Q: How can a nanobody grip a surface where charged side chains, small hydrophobic patches and the exposed backbone of a strand lie side by side? That is the problem at this site on CopZ, a copper resistance protein from Pseudomonadota.

The target sequence is: MPTFDVRGMTCGHCVKAVTASIHELDPAARVDVDLAGGVVKVESDRPAEAIANAIVEAGYEARPVS

The starting nanobody is: QVQLVESGGGSVQAGGSLRLSCVASGDTDNILWLGWFRQAPGKEREGVAALIELTGRTYYADSVKGRFTVSLDNAKNTVYLQMNSLKPEDTALYYCAADVLQETGGTYKNDFAYWGQGTQVTVSA

Backbone model:
């Protein structure tokens, strides 16, 4: 289950945008966001790099937690 | 809380067309995507089409590509399914469904638990 450190999310609308971009990659993805911590967890069969790119396309910095 | 109400089902001959409507009400600002699912007798429920509310991006099952079109009227919170070139295999109970963003204590999760009552589509040979 890929986990990402995501910067730039400041409100619930930011979470909606990040989640929508992940759903553009995988509409069945389950997405869990801790807004204050900047942590996004994604349940998907897609590669972590593809998910990170989707978050970046939404306008946020994303780094997989290694 | 989101409520979904479908309409537009009915009977049509093969090759015909129908347009389904689904009106969303309640806490609609948190909808992530809206979709159509169907279940034929003796089969598992399957996804037909989906539309991401924020971006307008659409998805279709391979069996309906080129024949079905999903669209959204944001002003009316209504998602449509235009079904053309209908086949007997399209006979099913069609459901509208929503994936909704839920917030609890600073944590956000998508929640895919909102469904309409279903509308019957019957396609005669």
């Amino acid at each position: 289950m890929p986990t990402f450190d995501v910067r730039g999310m400041t409100c619930g609308h930011c979470v909606k945008a990040v989640t929508a971009s992940i759903h553009e990659l995988d509409p069945a993805a389950r997405v869990d966001v801790d807004l204050a911590g900047g942590v996004v967890k994604v349940e998907s069969d897609r590669p972590a790099e593809a998910i990170a790119n989707a978050i970046v396309e939404a306008g946020y910095e994303a780094r997989p937690v290694s | 809380q989101v409520q979904l109400v479908e309409s537009g089902g009915g009977s049509v001959q093969a090759g015909g067309s129908l347009r389904l409507s689904c009106v969303a009400s309640g806490d609609t600002d948190n909808i992530l995507w809206l979709g159509w699912f169907r279940q034929a007798p003796g089969k598992e429920r399957e996804g037909v089409a989906a539309l991401i509310e924020l971006t307008g991006r659409t998805y279709y099952a391979d069996s309906v590509k080129g024949r079905f079109t999903v669209s959204l009227d944001n002003a009316k919170n209504t998602v449509y399914l235009q079904m053309n070139s209908l086949k007997p295999e399209d006979t099913a109970l069609y459901y509208c469904a929503a994936d909704v963003l839920q917030e609890t204590g600073g944590t956000y999760k998508n929640d895919f638990a909102y469904w309409g009552q279903g509308t019957q589509v019957t396609v005669s040979a």

A: It has to cover the hydrophobic patches while supplying partners for the polar groups it takes out of water. All structures and binding changes here come from a computational model, not from measurement. Numbering runs sequentially along each chain, and residues are the nanobody's unless assigned to CopZ.

Q: In the first round, which way do Arg57 to Glu and Asn110 to Gly push binding?

A: Downward, in the prediction, so the starting nanobody remains the working design. In CDR2, Arg57 rests against CopZ Glu24, and glutamate puts like charges together. In CDR3, Asn110 touches CopZ His23 and hydrogen-bonds to the backbone of CopZ Ala29 and Val31, whereas glycine only grazes that valine. Either change could hurt.

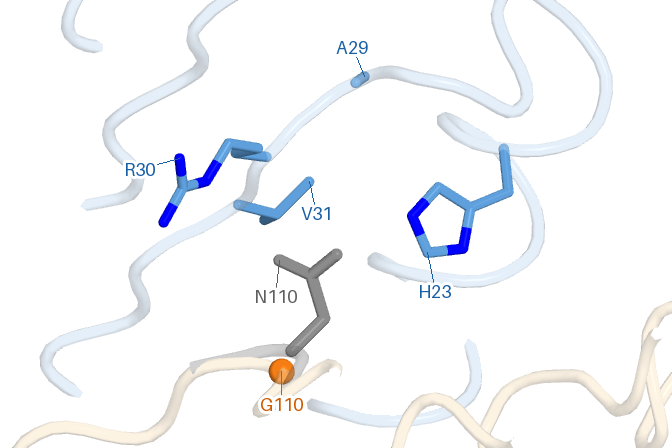
Asn110 to Gly, with the old side chain gray, the new residue orange, and CopZ His23, Ala29, Arg30 and Val31 blue. The close-ups each come from a single predicted structure, whose polar contacts are dashed; the discussion ignores those that don't recur across predictions.

Q: Do Leu54 to Met and Tyr108 to Met leave CopZ bound more firmly?

A: No, less firmly, the model predicts. Met54 in CDR2 keeps leucine's contacts with CopZ Ala17 and Ala20 and adds CopZ Lys16. Met108 in CDR3 still meets CopZ Gly12 and Val15 but loses CopZ Leu35, as does the backbone of Gly106. A flexible chain may support this loop less well than a ring.

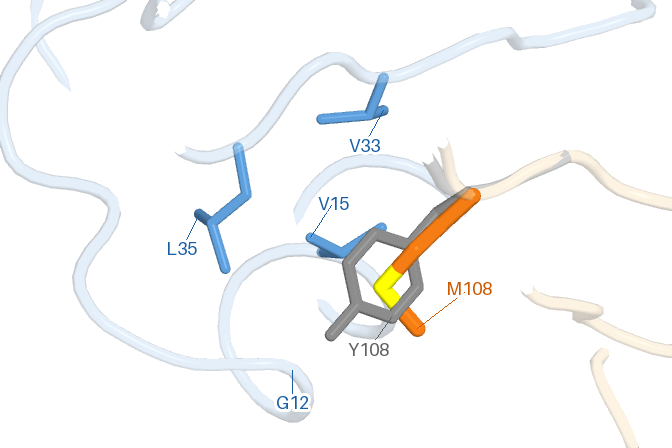
Tyr108 to Met beside CopZ Gly12, Val15, Val33 and Leu35.

Q: After Thr107 to Gly and Asn110 to Thr, does the nanobody attach better?

A: Yes, it is predicted to attach better, and both substitutions enter the working design. Position 107 in CDR3 hardly meets the target either way. Thr110 keeps the hydrogen bonding to CopZ Val31 and trades contacts with CopZ His23 and Ala29 for a hydrogen bond to CopZ Arg30, which also gains a salt bridge from Asp99. These gains plausibly outweigh Lys109 losing its salt bridge to CopZ Asp32 and Tyr108 leaving CopZ Leu35, though glycine may contribute too.

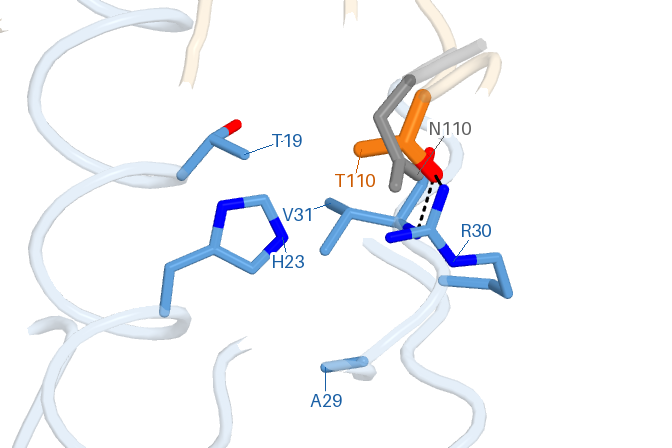
Asn110 to Thr beside CopZ His23, Ala29, Arg30 and Val31.

Q: In which direction do Ile52 to Asn and Tyr59 to Lys move binding?

A: Steeply downward, by prediction. In CDR2, Ile52 lies against CopZ His23 and Glu24, while Tyr59 hydrogen-bonds to their backbone and leans on CopZ Pro27. The variant cannot be placed reliably, so its contacts are unknown, but it probably lacks the nonpolar surface to cover this helix end.

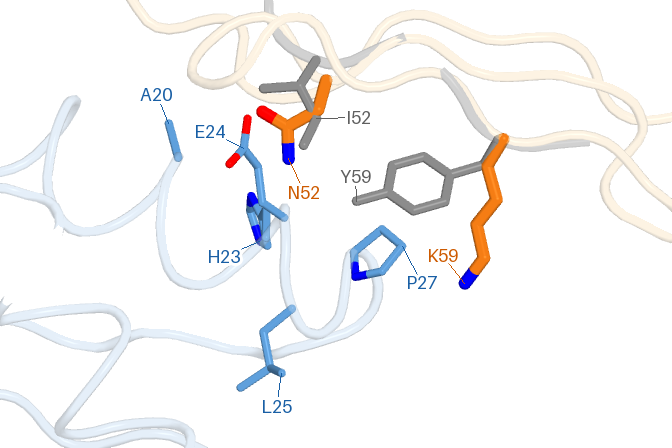
Ile52 to Asn and Tyr59 to Lys, laid onto the earlier pose near CopZ His23, Glu24 and Pro27.

Q: Is CopZ held more firmly with Thr110 to Ile and Asp111 to Gly?

A: No, far less firmly in the model, with no dependable arrangement. Isoleucine lacks the hydroxyl that Thr110 offers the CopZ strand at Arg30 and Val31. Asp111 only brushes that arginine, but glycine there might loosen CDR3.

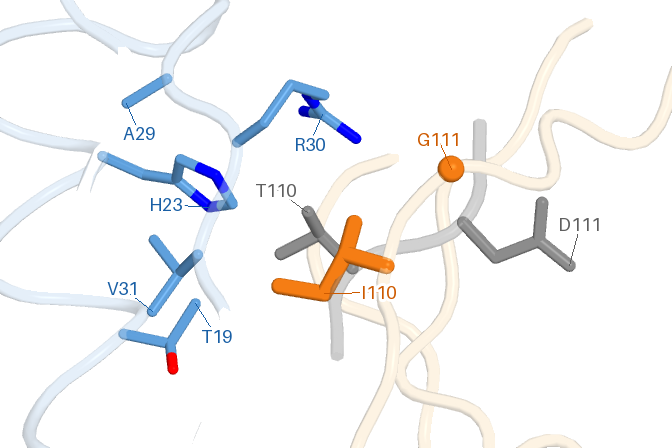
Thr110 to Ile and Asp111 to Gly, overlaid on the earlier pose near CopZ Arg30 and Val31.

Q: Does attachment improve with Gly107 to Val and Tyr108 to Val?

A: No, predicted attachment is much poorer, and the geometry is uncertain. Tyr108 covers CopZ Gly12 and Val15 while its backbone pairs with CopZ Val33. Valine may be too short to do both, and branching at 107 could restrict a loop that glycine leaves free.

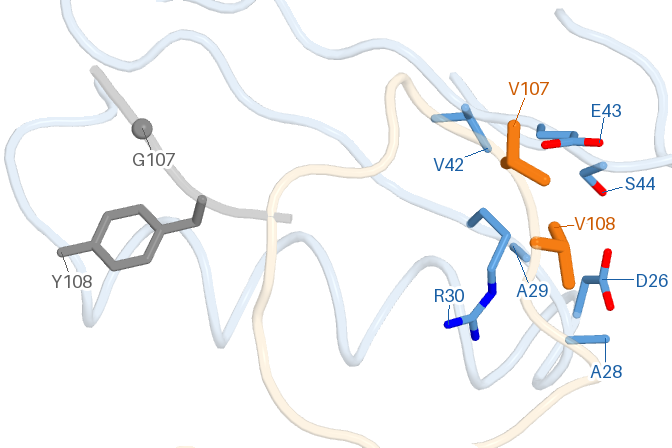
Gly107 to Val and Tyr108 to Val, laid onto the earlier pose, with CopZ Ala29, Arg30 and Glu43 drawn.

Q: Where do Asp29 to Glu and Leu32 to Tyr send binding?

A: Far downward, as computed. In CDR1, Asp29 hydrogen-bonds to CopZ Lys16 through its backbone, so a longer side chain offers no obvious gain. Leu32 sits against CopZ Thr19 and His23, where tyrosine may be too bulky, although no trustworthy structure confirms that.

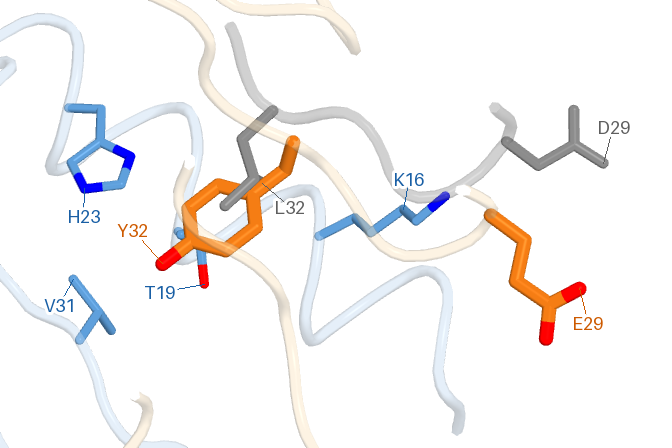
Asp29 to Glu and Leu32 to Tyr beside CopZ Lys16, Thr19 and His23.

Q: Do Leu32 to Ile and Tyr108 to Phe give a firmer hold?

A: No, the expected hold is far weaker, and the model settles on no clear placement. Isoleucine shifts the branch point beside CopZ Thr19 and His23, and phenylalanine removes a hydroxyl. Yet Tyr108 hydrogen-bonds to CopZ through its backbone, so the contacts do not explain so large a loss.

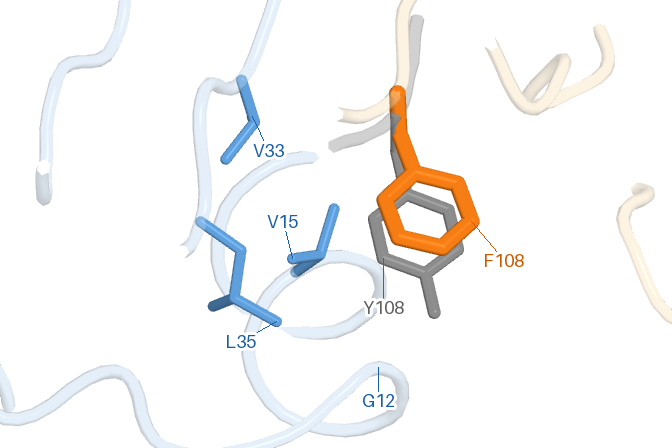
Tyr108 to Phe beside CopZ Gly12, Val15, Val33 and Leu35.

Q: With Gly107 to Ile and Thr110 to Asn, does the nanobody attach better than before?

A: No, much less well, according to the prediction. Ile107 gains contact with CopZ Asp34, and Asn110 again touches CopZ His23. However, position 110 loses its hydrogen bond to CopZ Arg30 and its backbone pairing with CopZ Val31. The Asp99 salt bridge goes too, as do CDR1 contacts with CopZ His23 and Pro27. The added packing apparently cannot repay those losses.

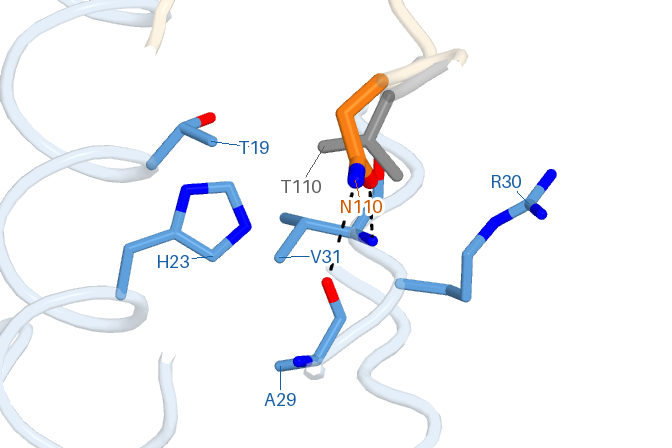
Thr110 to Asn beside CopZ His23, Arg30 and Val31.

Q: Which way does binding go with Thr55 to Ala and Gly106 to Asp?

A: Sharply down in the model, which finds no convincing fit. Alanine cannot make the hydrogen bond from Thr55 in CDR2 to CopZ Glu24. Gly106 pairs its backbone with CopZ Leu35, perhaps using a conformation that aspartate adopts poorly.

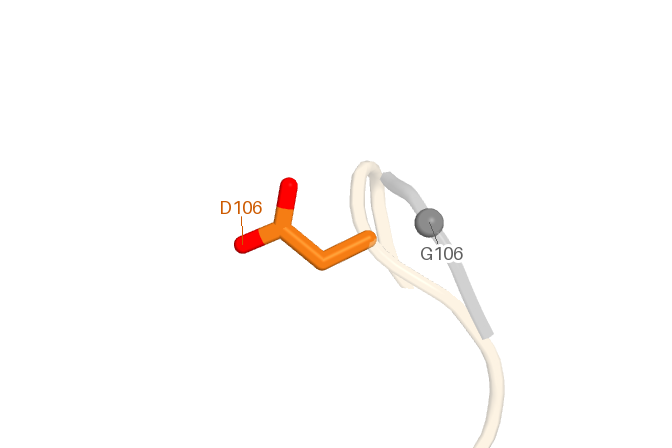
Gly106 to Asp, with no CopZ residue close enough to be drawn.

Q: Is the target bound more firmly after Leu101 to Thr and Asp111 to Leu?

A: No, far less firmly, by computation, and the new contacts are unresolved. Leu101 in CDR3 rests on CopZ Val15 and Lys16, whose hydrocarbon portions probably suit leucine better than short, polar threonine. Leu111 also removes a negative charge near CopZ Arg30.

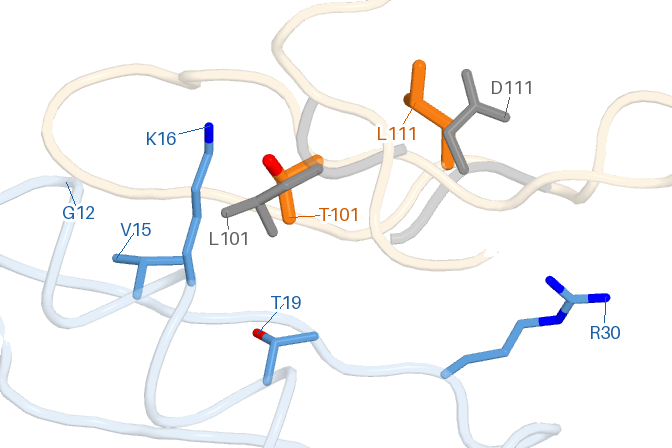
Leu101 to Thr and Asp111 to Leu beside CopZ Val15, Lys16 and Arg30.

Q: Do Leu101 to Val and Tyr108 to Arg make it attach better?

A: No, it is expected to attach much less well, with no reliable orientation. Valine is hydrophobic but, like threonine, may lack leucine's reach toward CopZ Val15. Arginine brings a charge to the position that covers the same nonpolar patch.

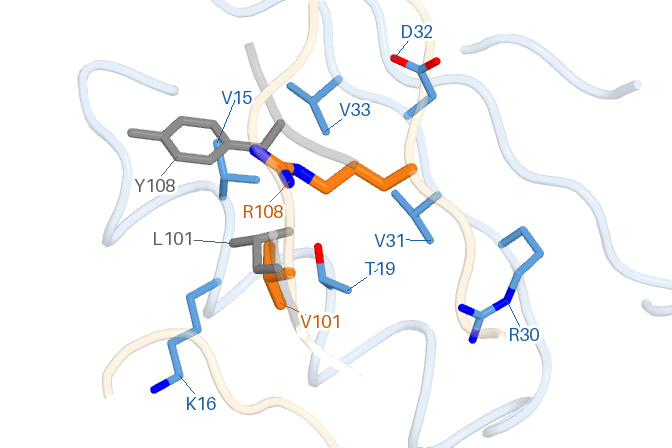
Leu101 to Val and Tyr108 to Arg, overlaid on the earlier pose near CopZ Val15, Lys16 and Val33.

Q: In which direction do Thr55 to Pro and Thr110 to Val push binding?

A: Strongly downward, the model says, without yielding a credible complex. Both substitutions remove a hydroxyl, facing CopZ Glu24 and Arg30 respectively. Valine nearly matches threonine's shape, which suggests that polarity matters, but proline could equally be distorting CDR2.

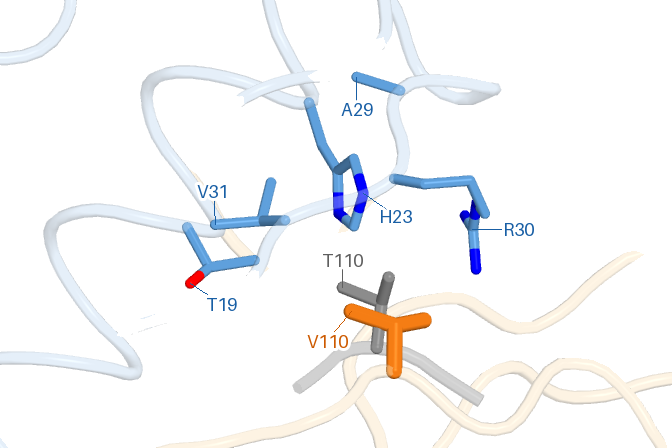
Thr110 to Val, laid onto the earlier pose near CopZ Ala29, Arg30 and Val31.

Q: Is the grip firmer with Tyr108 to His and Phe112 to Leu?

A: No, the predicted grip is far looser and the placement doubtful. Histidine's smaller, more polar ring may cover CopZ Gly12 and Val15 poorly. Phe112 scarcely reaches CopZ Arg30, so any effect there may come through the shape of CDR3.

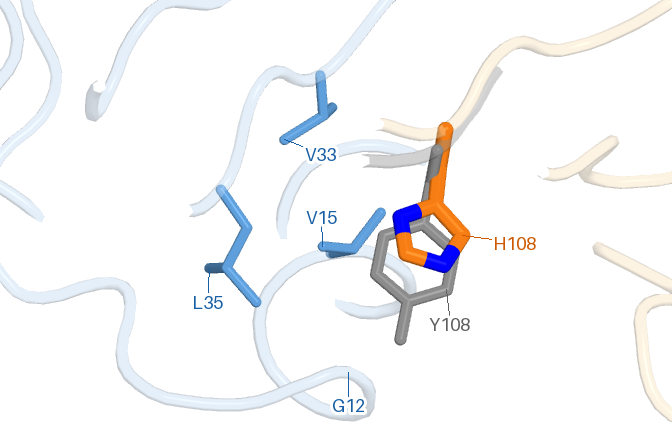
Tyr108 to His beside CopZ Gly12, Val15, Val33 and Leu35.

Q: After Arg57 to Gln and Gly107 to Gln, is attachment better?

A: Yes, modelled attachment is better, and the working design takes both. Gln57 keeps arginine's contact with CopZ Glu24 and adds a hydrogen bond to its backbone. Where glycine offers almost nothing, Gln107 lies against CopZ Asp34 and hydrogen-bonds to it, and Tyr108 regains CopZ Leu35. Long, neutral amides seem to suit these acidic sites, though this round cannot apportion the credit.

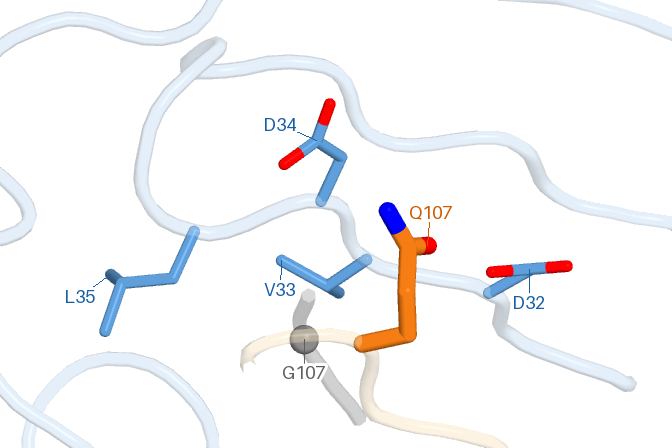
Gly107 to Gln beside CopZ Asp32, Val33, Asp34 and Leu35.

Q: Which way do Asp99 to Asn and Tyr108 to Arg shift binding?

A: A long way down, in a prediction that leaves the arrangement unsettled. Neutral asparagine cannot keep the salt bridge from CDR3 to CopZ Arg30. Arginine probably also makes a poor replacement for the ring against CopZ Gly12, Val15 and Leu35.

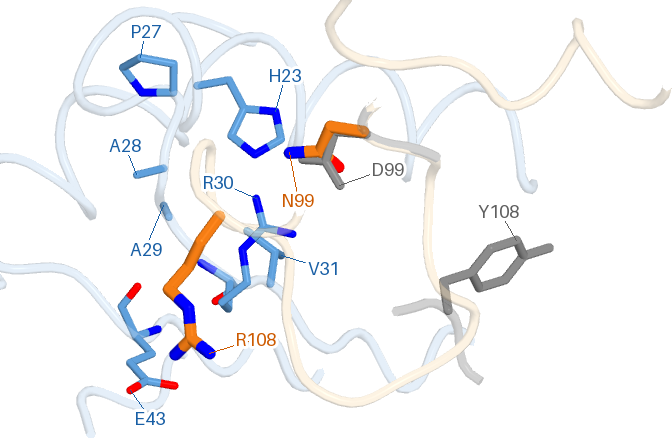
Asp99 to Asn and Tyr108 to Arg, overlaid on the earlier pose, with CopZ His23, Arg30 and Val31 drawn.

Q: Do Ile31 to Phe and Phe112 to Trp leave CopZ more firmly bound?

A: No, much less firmly, as computed, and no secure fit emerges. Ile31 in CDR1 hydrogen-bonds to CopZ Lys16 through its backbone, and Phe112 is marginal to the interface, so the contacts explain little. Larger rings might disturb the nanobody's own loops.

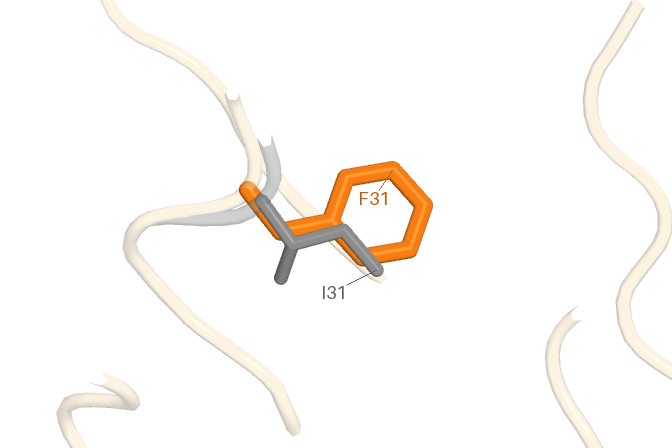
Ile31 to Phe, laid onto the earlier pose, with no CopZ residue near enough to be drawn.

Q: Which design comes out best overall?

A: The working design carrying Arg57 to Gln, Thr107 to Gln and Asn110 to Thr. It is predicted to bind far better than the start, with a confidently modelled interface.

Its sequence is: QVQLVESGGGSVQAGGSLRLSCVASGDTDNILWLGWFRQAPGKEREGVAALIELTGQTYYADSVKGRFTVSLDNAKNTVYLQMNSLKPEDTALYYCAADVLQETGGQYKTDFAYWGQGTQVTVSA

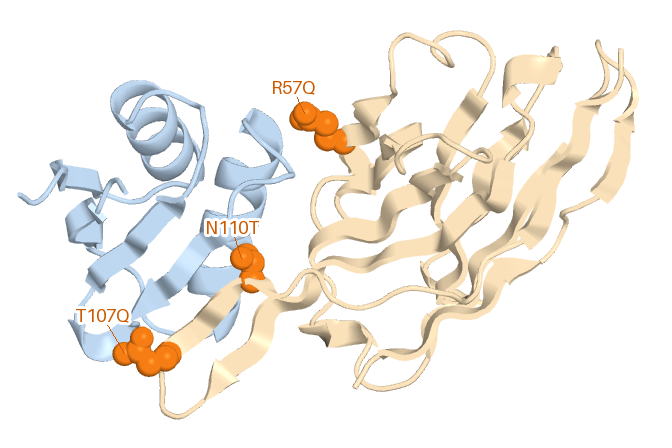
The whole final complex, with CopZ pale blue, the nanobody pale orange and the side chains that differ from the start as orange spheres.

Q: What does this target want from a binder?

A: Along the CopZ strand, the predictions favor backbone pairing from Gly106, Tyr108 and Thr110, supported by polar side chains: an acid at 99 and a small hydroxyl at 110 for CopZ Arg30, and a long amide at 107 for CopZ Asp34. Along the helix, they favor nonpolar cover from Leu32, Trp33, Ile52, Leu54, Leu101 and Tyr108, with Glu53 meeting CopZ Lys16, and Thr55, Gln57 and Tyr59 hydrogen-bonding around CopZ Glu24.

They disfavor replacing Tyr108, shortening Leu101, putting an acid at 57, placing valine or isoleucine at 107 or 110, and adding bulk to CDR1. Because the substitutions come in pairs, each preference at a single position remains an inference.